# Fitting a minibinder to a protein adenylyltransferase

The binder covers a surface of protein adenylyltransferase that runs from a helix with exposed hydrophobic side chains, across a short strand, to a stretch of loop and helix. It offers both nonpolar patches and backbone groups available for hydrogen bonding.

Target sequence: MNADILRERRDDILKVAARHKARNVRVFGSVARGEAGPRSDIDLVVRMEPDATLFDLIALERDLQEMLGQKVQVISEAGLKSWARDRILDEAVSF

Starting minibinder, 84 residues: SNDPKEVEKLQKKGFKTLDEIAEELMEELGFSEEQKKEFREVMEVVKAQFRGQMKTVKMLLSPGMMELLRLLVETAIRHFLAHQ

Modelled complex:
């Protein structure tokens, strides 16, 4: 399960996230719902530091994809609109 | 070299390319006219971030710049659609 690899690599993921100005890393989507298959994307929501940009998000996604060997997509909390924010954050879980 | 006039010229070329990619992707994804108007506002933020990060001729002429520009637009689109 993709959730197991997230827990196993948690400290490394948090180090990479911090290097790219990301905090409060949580998983959402199929992994969070327990519906992930072997080819499912890993969907993460993060809180970016105030001076972070899309460049930081791109670099974070790239580094995590290399580390985990799976497709990773990262969305920032600050970019979420109110109704979509509730849907994503309601299913987001810490690992 | 970091001639300010050359940097500005290359940054403006990057802006044009970002806009072209954005218009192409919005058309391919079937954005409504309202979505296009809203996403063009998002693209102004993307261009400001590009200008702030790409400040030298070396950066602006680096290999993979076209891939970077496409990733910037694709990432912006992904976030925009997540907010619909």
């Amino acid at each position: 399960m993709n959730a197991d690899i997230l827990r196993e690599r948690r400290d490394d993921i948090l180090k990479v996230a911090a290097r790219h100005k990301a905090r409060n890393v949580r998983v959402f989507g199929s992994v969070a719902r327990g519906e992930a298959g072997p080819r499912s994307d890993i969907d993460l929501v993060v809180r970016m530091e105030p001076d972070a940009t899309l460049f930081d998000l791109i670099a974070l996604e790239r580094d995590l994809q290399e580390m985990l060997g799976q497709k990773v997509q990262v969305i920032s909390e600050a970019g979420l609109k109110s109704w979509a924010r509730d849907r994503i954050l309601d299913e987001a879980v810490s690992f | 070299s970091n001639d300010p006039k050359e940097v500005e010229k290359l940054q403006k070329k990057g802006f044009k390319t970002l806009d072209e990619i954005a218009e192409e992707l919005m058309e391919e994804l079937g954005f409504s006219e309202e979505q296009k108007k809203e996403f063009r506002e998002v693209m102004e933020v993307v261009k400001a971030q590009f200008r702030g990060q790409m400040k030298t001729v070396k950066m602006l002429l680096s290999p993979g710049m076209m891939e970077l520009l496409r990733l910037l637009v694709e990432t912006a689109i992904r976030h925009f659609l997540a907010h619909q």

Every structure and every effect on binding described here is computed, not measured. Each variant makes one change to the template, the best design so far, and is compared with it.

## The hydrophobic helix and its surroundings

Q: What does L72→F, in the binder's fourth helix, do?

A: Predicted affinity falls sharply. L72 rests against target F55 and I58, whereas the phenylalanine variant cannot be placed reliably. The ring is hydrophobic too, but its shape probably does not suit the space.

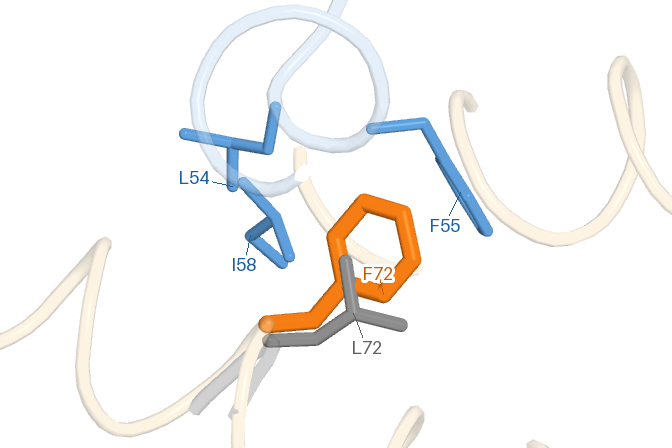
L72→F overlaid on the template's pose near target L54, F55 and I58, with the old side chain gray, the new one orange and target residues blue. The close-ups each come from a single predicted structure, whose polar contacts are dashed; the text counts only contacts that most of the models share.

Q: How does V46→T, in the binder's second helix, fare?

A: It is predicted to be very damaging. V46 only grazes target L54, yet threonine leaves the binding mode uncertain. The two side chains are similar in size, so the likely cost is a hydroxyl in nonpolar surroundings.

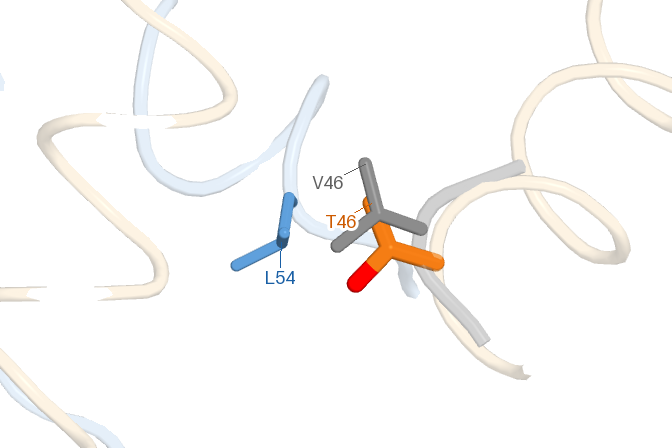
V46→T overlaid on the template's pose beside target L54.

Q: What about G52→A, further along that helix?

A: The modelled interface improves, and this variant becomes the template. Neither residue makes steady contact with the target, so alanine may act by stabilizing the helix. Elsewhere, binder H79 and H83 gain hydrogen bonds to the backbone of target S76, while H83 stops packing against target K81.

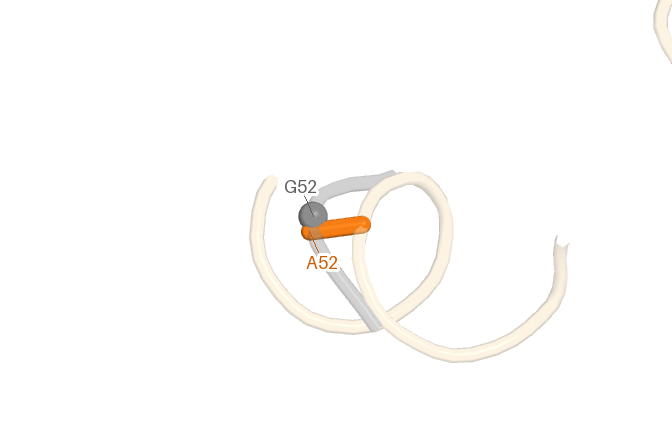
G52→A, with no target residue near enough to draw.

Q: With A52 in place, what follows from Q53→K next door?

A: It is predicted to be tolerated, with no clear gain, so the template keeps Q53. Both residues lie against target F55, plausibly through the methylene groups that precede their polar tips.

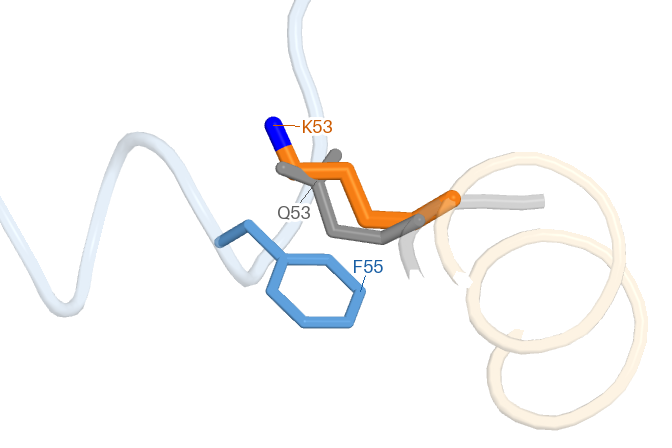
Q53→K beside target F55.

## The strand, the loops and the helix's first turn

Q: How does the calculation treat H79→Y in the binder's fourth helix?

A: It strongly disfavors it. H79 fits against target I75 and S76 and hydrogen-bonds to the S76 backbone. Tyrosine yields no dependable complex, perhaps because its longer side chain cannot reproduce that geometry.

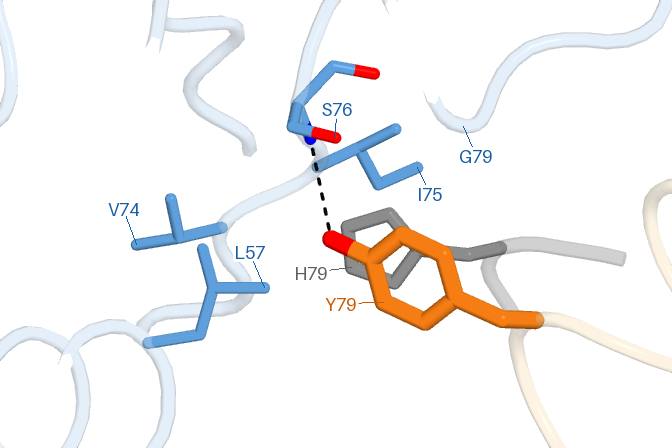
H79→Y among target L57, V74, I75, S76 and G79.

Q: What happens when Q84→N shortens the binder's terminal side chain?

A: The variant is a poorer predicted binder. The Q84 backbone hydrogen-bonds to target S82 and to the backbone of target W83, while N84 merely brushes both. The side chain may matter indirectly, by positioning the chain's end.

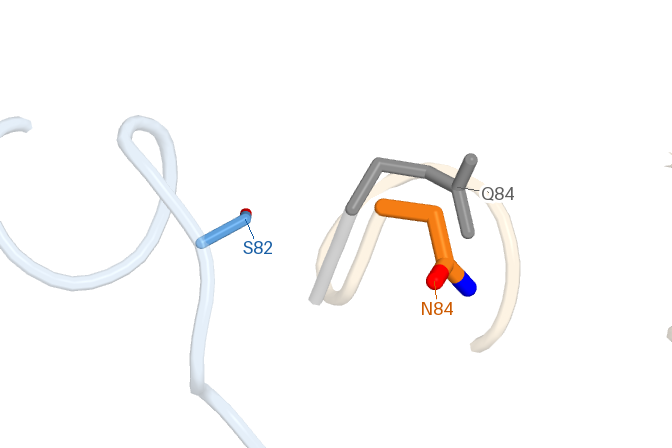
Q84→N beside target S82.

Q: What comes of Q53→M in the binder's second helix?

A: The modelled interface deteriorates badly. Methionine might seem a natural partner for target F55, which Q53 lies against, but no convincing arrangement emerges. Since lysine is tolerated, a polar tip appears to matter here.

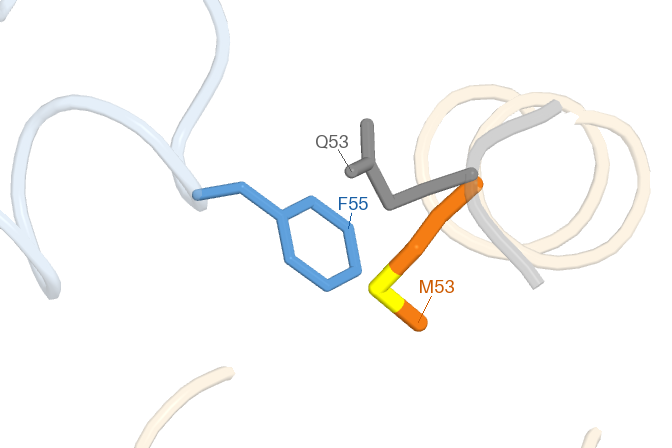
Q53→M overlaid on the template's pose beside target F55.

Q: How does A82→M, near the end of the binder's fourth helix, turn out?

A: Predicted affinity drops steeply. A82 forms a backbone-to-backbone hydrogen bond with target R85, and with methionine the binder's placement becomes doubtful. A longer side chain may prevent that close approach.

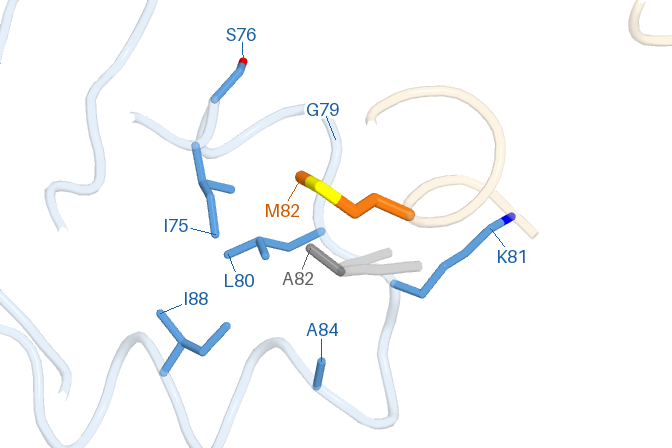
A82→M among target I75, G79, L80, K81, A84 and I88.

Q: What is the effect of Q49→D in the binder's second helix?

A: It is heavily disfavored by the calculation. Both residues pack against target T53 and hydrogen-bond to the backbone of target L54, so the contacts do not explain the loss. One possibility is the cost of partly burying a negative charge.

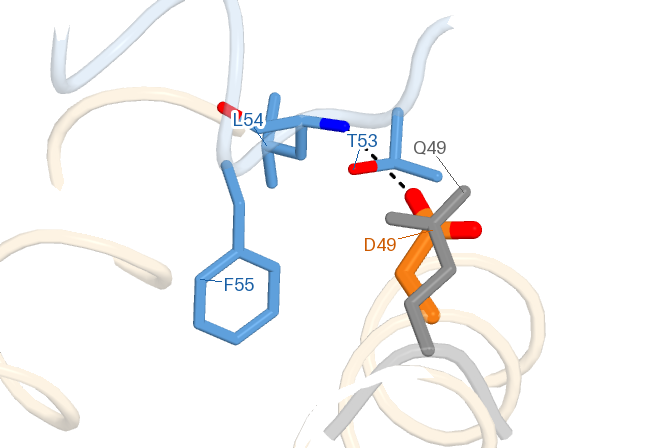
Q49→D near target T53, L54 and F55.

Q: What if Q84→E gives the binder's terminal residue an acidic side chain?

A: Predicted affinity falls. The backbone hydrogen bonds from Q84 to target S82 and W83 give way to a faint touch on W83, and binder H83 loses its bond to the backbone of target S76. With asparagine also disfavored, neither glutamine's length nor its amide seems sufficient alone.

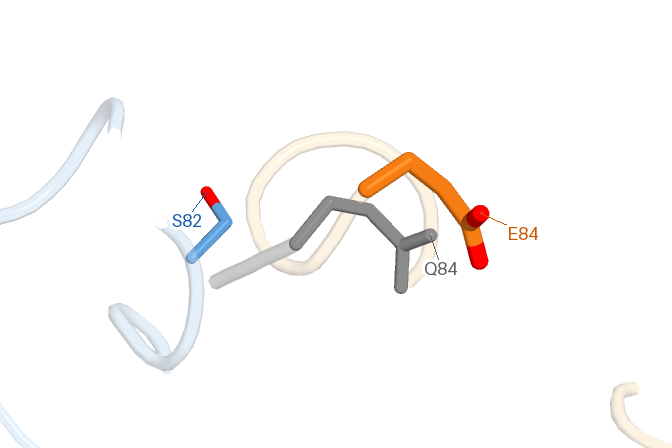
Q84→E beside target S82.

Q: How does a polar change in the binder's fourth helix, A82→N, fare?

A: It gives a much poorer predicted binder. The template brings the backbones of binder A82 and target R85 together, but this variant has no well-defined placement. Polar asparagine and nonpolar methionine fare alike, which points to size.

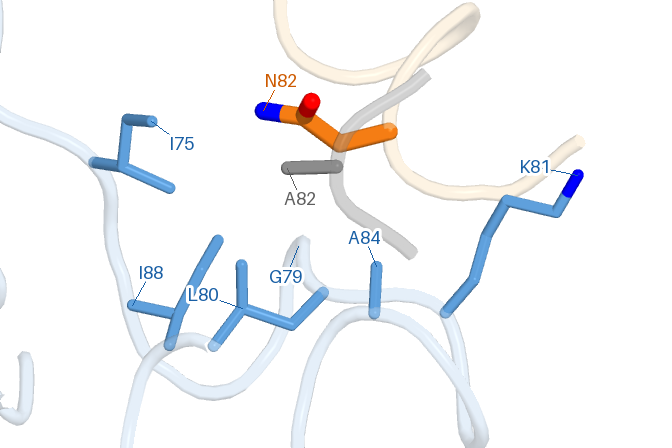
A82→N among target I75, G79, L80, K81, A84 and I88.

## The patch around target L54, F55 and I58

Q: What does L68→H do in the binder's fourth helix?

A: It is predicted to be severely damaging. L68 sits against target F55, and histidine leaves the complex unresolved. Its polar ring is presumably a poor cover for that hydrophobic surface.

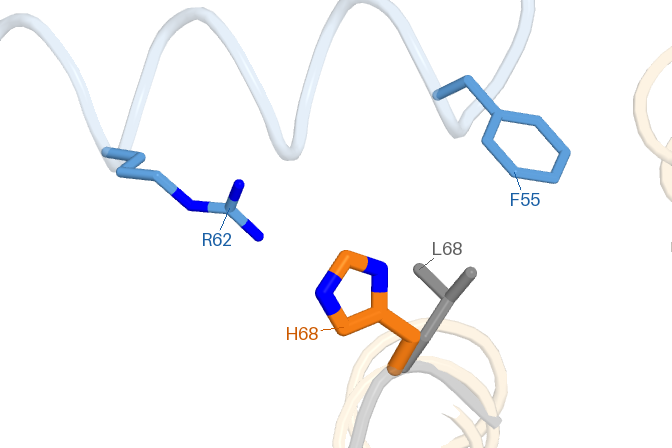
L68→H overlaid on the template's pose near target F55 and R62.

Q: What happens when A76→L adds bulk to the same helix?

A: The modelled interface deteriorates greatly. A76 lightly touches target L54, but leucine gives no trustworthy docking. A light contact need not mean that there is room to fill.

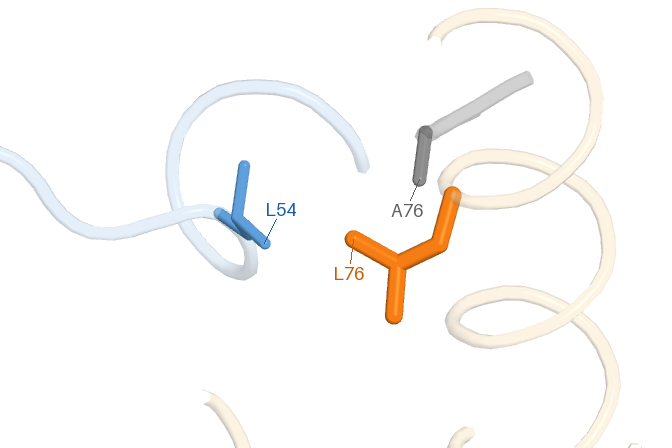
A76→L beside target L54.

Q: How does the smaller side chain of L68→V compare?

A: It is disfavored by the calculation. V68 only skims target F55, where leucine packs, probably because valine is too short. Binder L72 also trades its contact with target I58 for one with target L54.

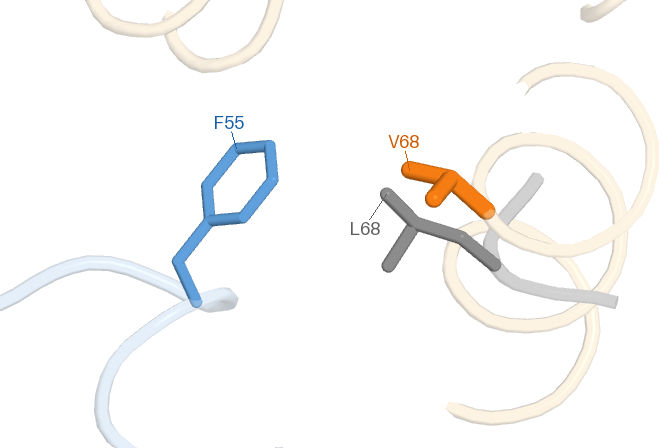
L68→V beside target F55.

Q: What about an aromatic side chain, with A76→W?

A: Predicted affinity falls a long way. Alanine's slight contact with target L54 is replaced by an uncertain binding mode. As with leucine, crowding is the likely cause.

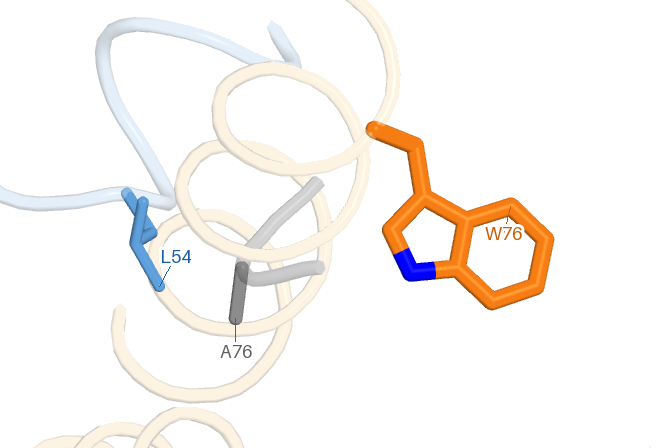
A76→W overlaid on the template's pose beside target L54.

Q: What results from introducing a charge with L72→E?

A: The variant is a far poorer predicted binder. No reliable arrangement replaces leucine's packing against target F55 and I58. A carboxylate there would probably give up water without gaining a polar partner.

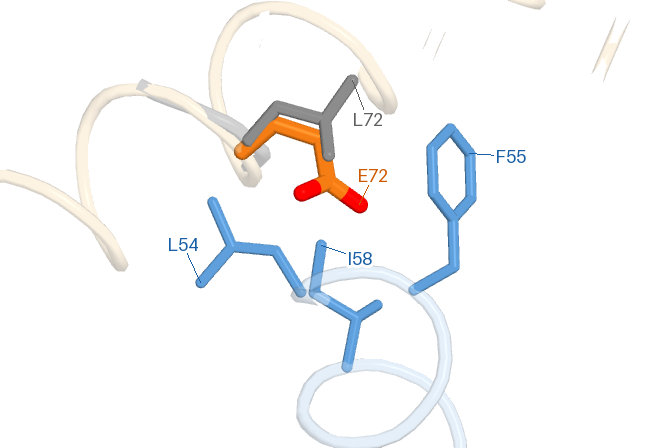
L72→E overlaid on the template's pose near target L54, F55 and I58.

Q: How does leucine's isomer do, in L72→I?

A: The change is predicted to be highly damaging. Isoleucine keeps the size and hydrophobicity that leucine presents to target F55 and I58, yet the variant finds no settled position. Together with phenylalanine and glutamate, this suggests that the site needs leucine's particular shape.

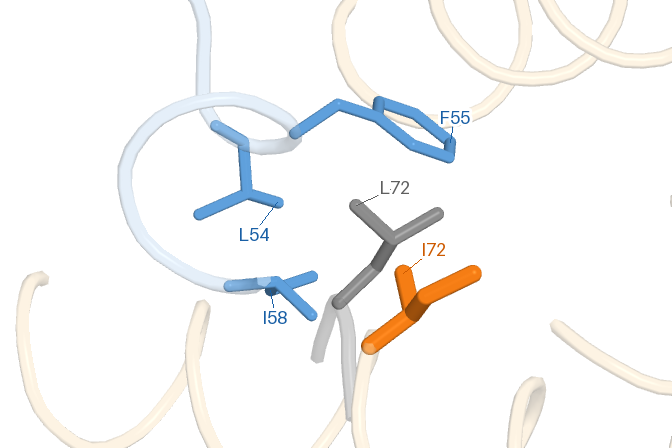
L72→I near target L54, F55 and I58.

Q: What does the long, basic side chain of L68→R bring?

A: The calculation strongly disfavors it. Without leucine against target F55, this variant cannot be docked with any certainty. Valine costs less than histidine or arginine, suggesting that nonpolar character matters most here, followed by reach.

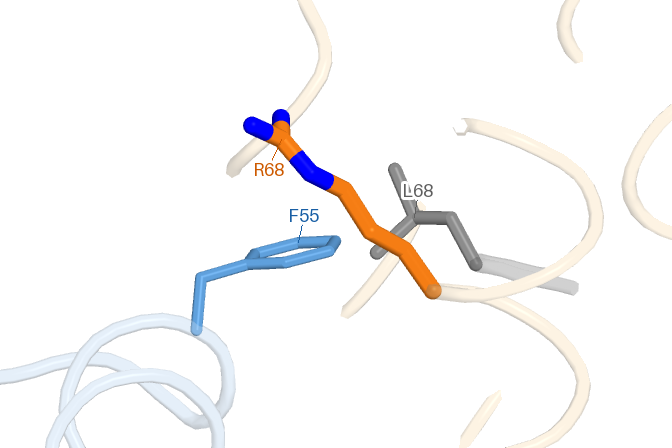
L68→R beside target F55.

## The turn around target G79, L80 and K81

Q: What does H83→N, in the binder's fourth helix, do?

A: Predicted affinity rises greatly, and the variant becomes the template. H83 hydrogen-bonds to the backbone of target S76, packs against target L80 and bonds through its own backbone to target S82. N83 instead bonds to the backbones of target G79 and K81 and packs against L80 and K81, so its compact amide appears to suit this turn. Elsewhere, binder L72 adds contact with target L54, and binder H79 shifts its packing from target S76 to G79.

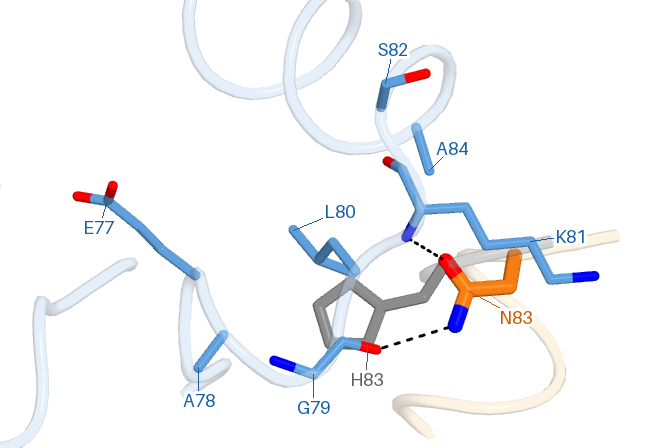
H83→N near target G79, L80, K81 and S82.

## The whole interface

The best design carries G52→A and H83→N. It is a far better predicted binder than the starting design, and its interface is modelled with confidence.

Final sequence: SNDPKEVEKLQKKGFKTLDEIAEELMEELGFSEEQKKEFREVMEVVKAQFRAQMKTVKMLLSPGMMELLRLLVETAIRHFLANQ

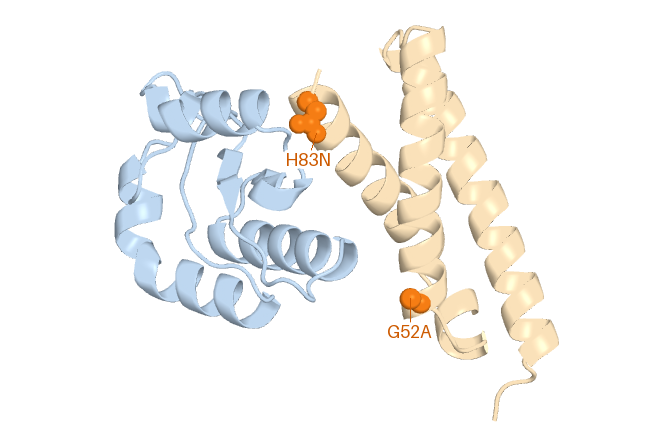
The final complex, with the target pale blue, the binder pale orange and the changed side chains, A52 and N83, as orange spheres.

Over target L54, F55 and I58, the predictions favor a closely fitted nonpolar surface: valine at binder position 46, leucine at 68 and 72, and a small alanine at 76. Binder M54 and L71 add packing, though neither is varied. At the rim, the calculation favors neutral binder Q49, bonded to the backbone of target L54, and a long, polar-tipped glutamine or lysine at binder position 53. Alanine is preferred to glycine at binder position 52, despite lacking steady target contact.

Along the strand and turn, the predictions favor hydrogen bonds to the target's backbone, from binder H79 to target S76 and from binder N83 to target G79 and K81. Binder R78, also unvaried, bonds to the backbone of target V74 and forms a salt bridge with target E61. Binder A82, whose backbone bonds to target R87 in the final model, appears best kept small. Glutamine is preferred at binder position 84, although that comparison precedes H83→N.

The predictions argue against added bulk at binder positions 76, 79 and 82, polar or charged groups at 46, 68 and 72, aspartate at 49 and methionine at 53. Even hydrophobic replacements for binder L68 and L72 are disfavored, so this target appears to select for side-chain shape as well as chemistry.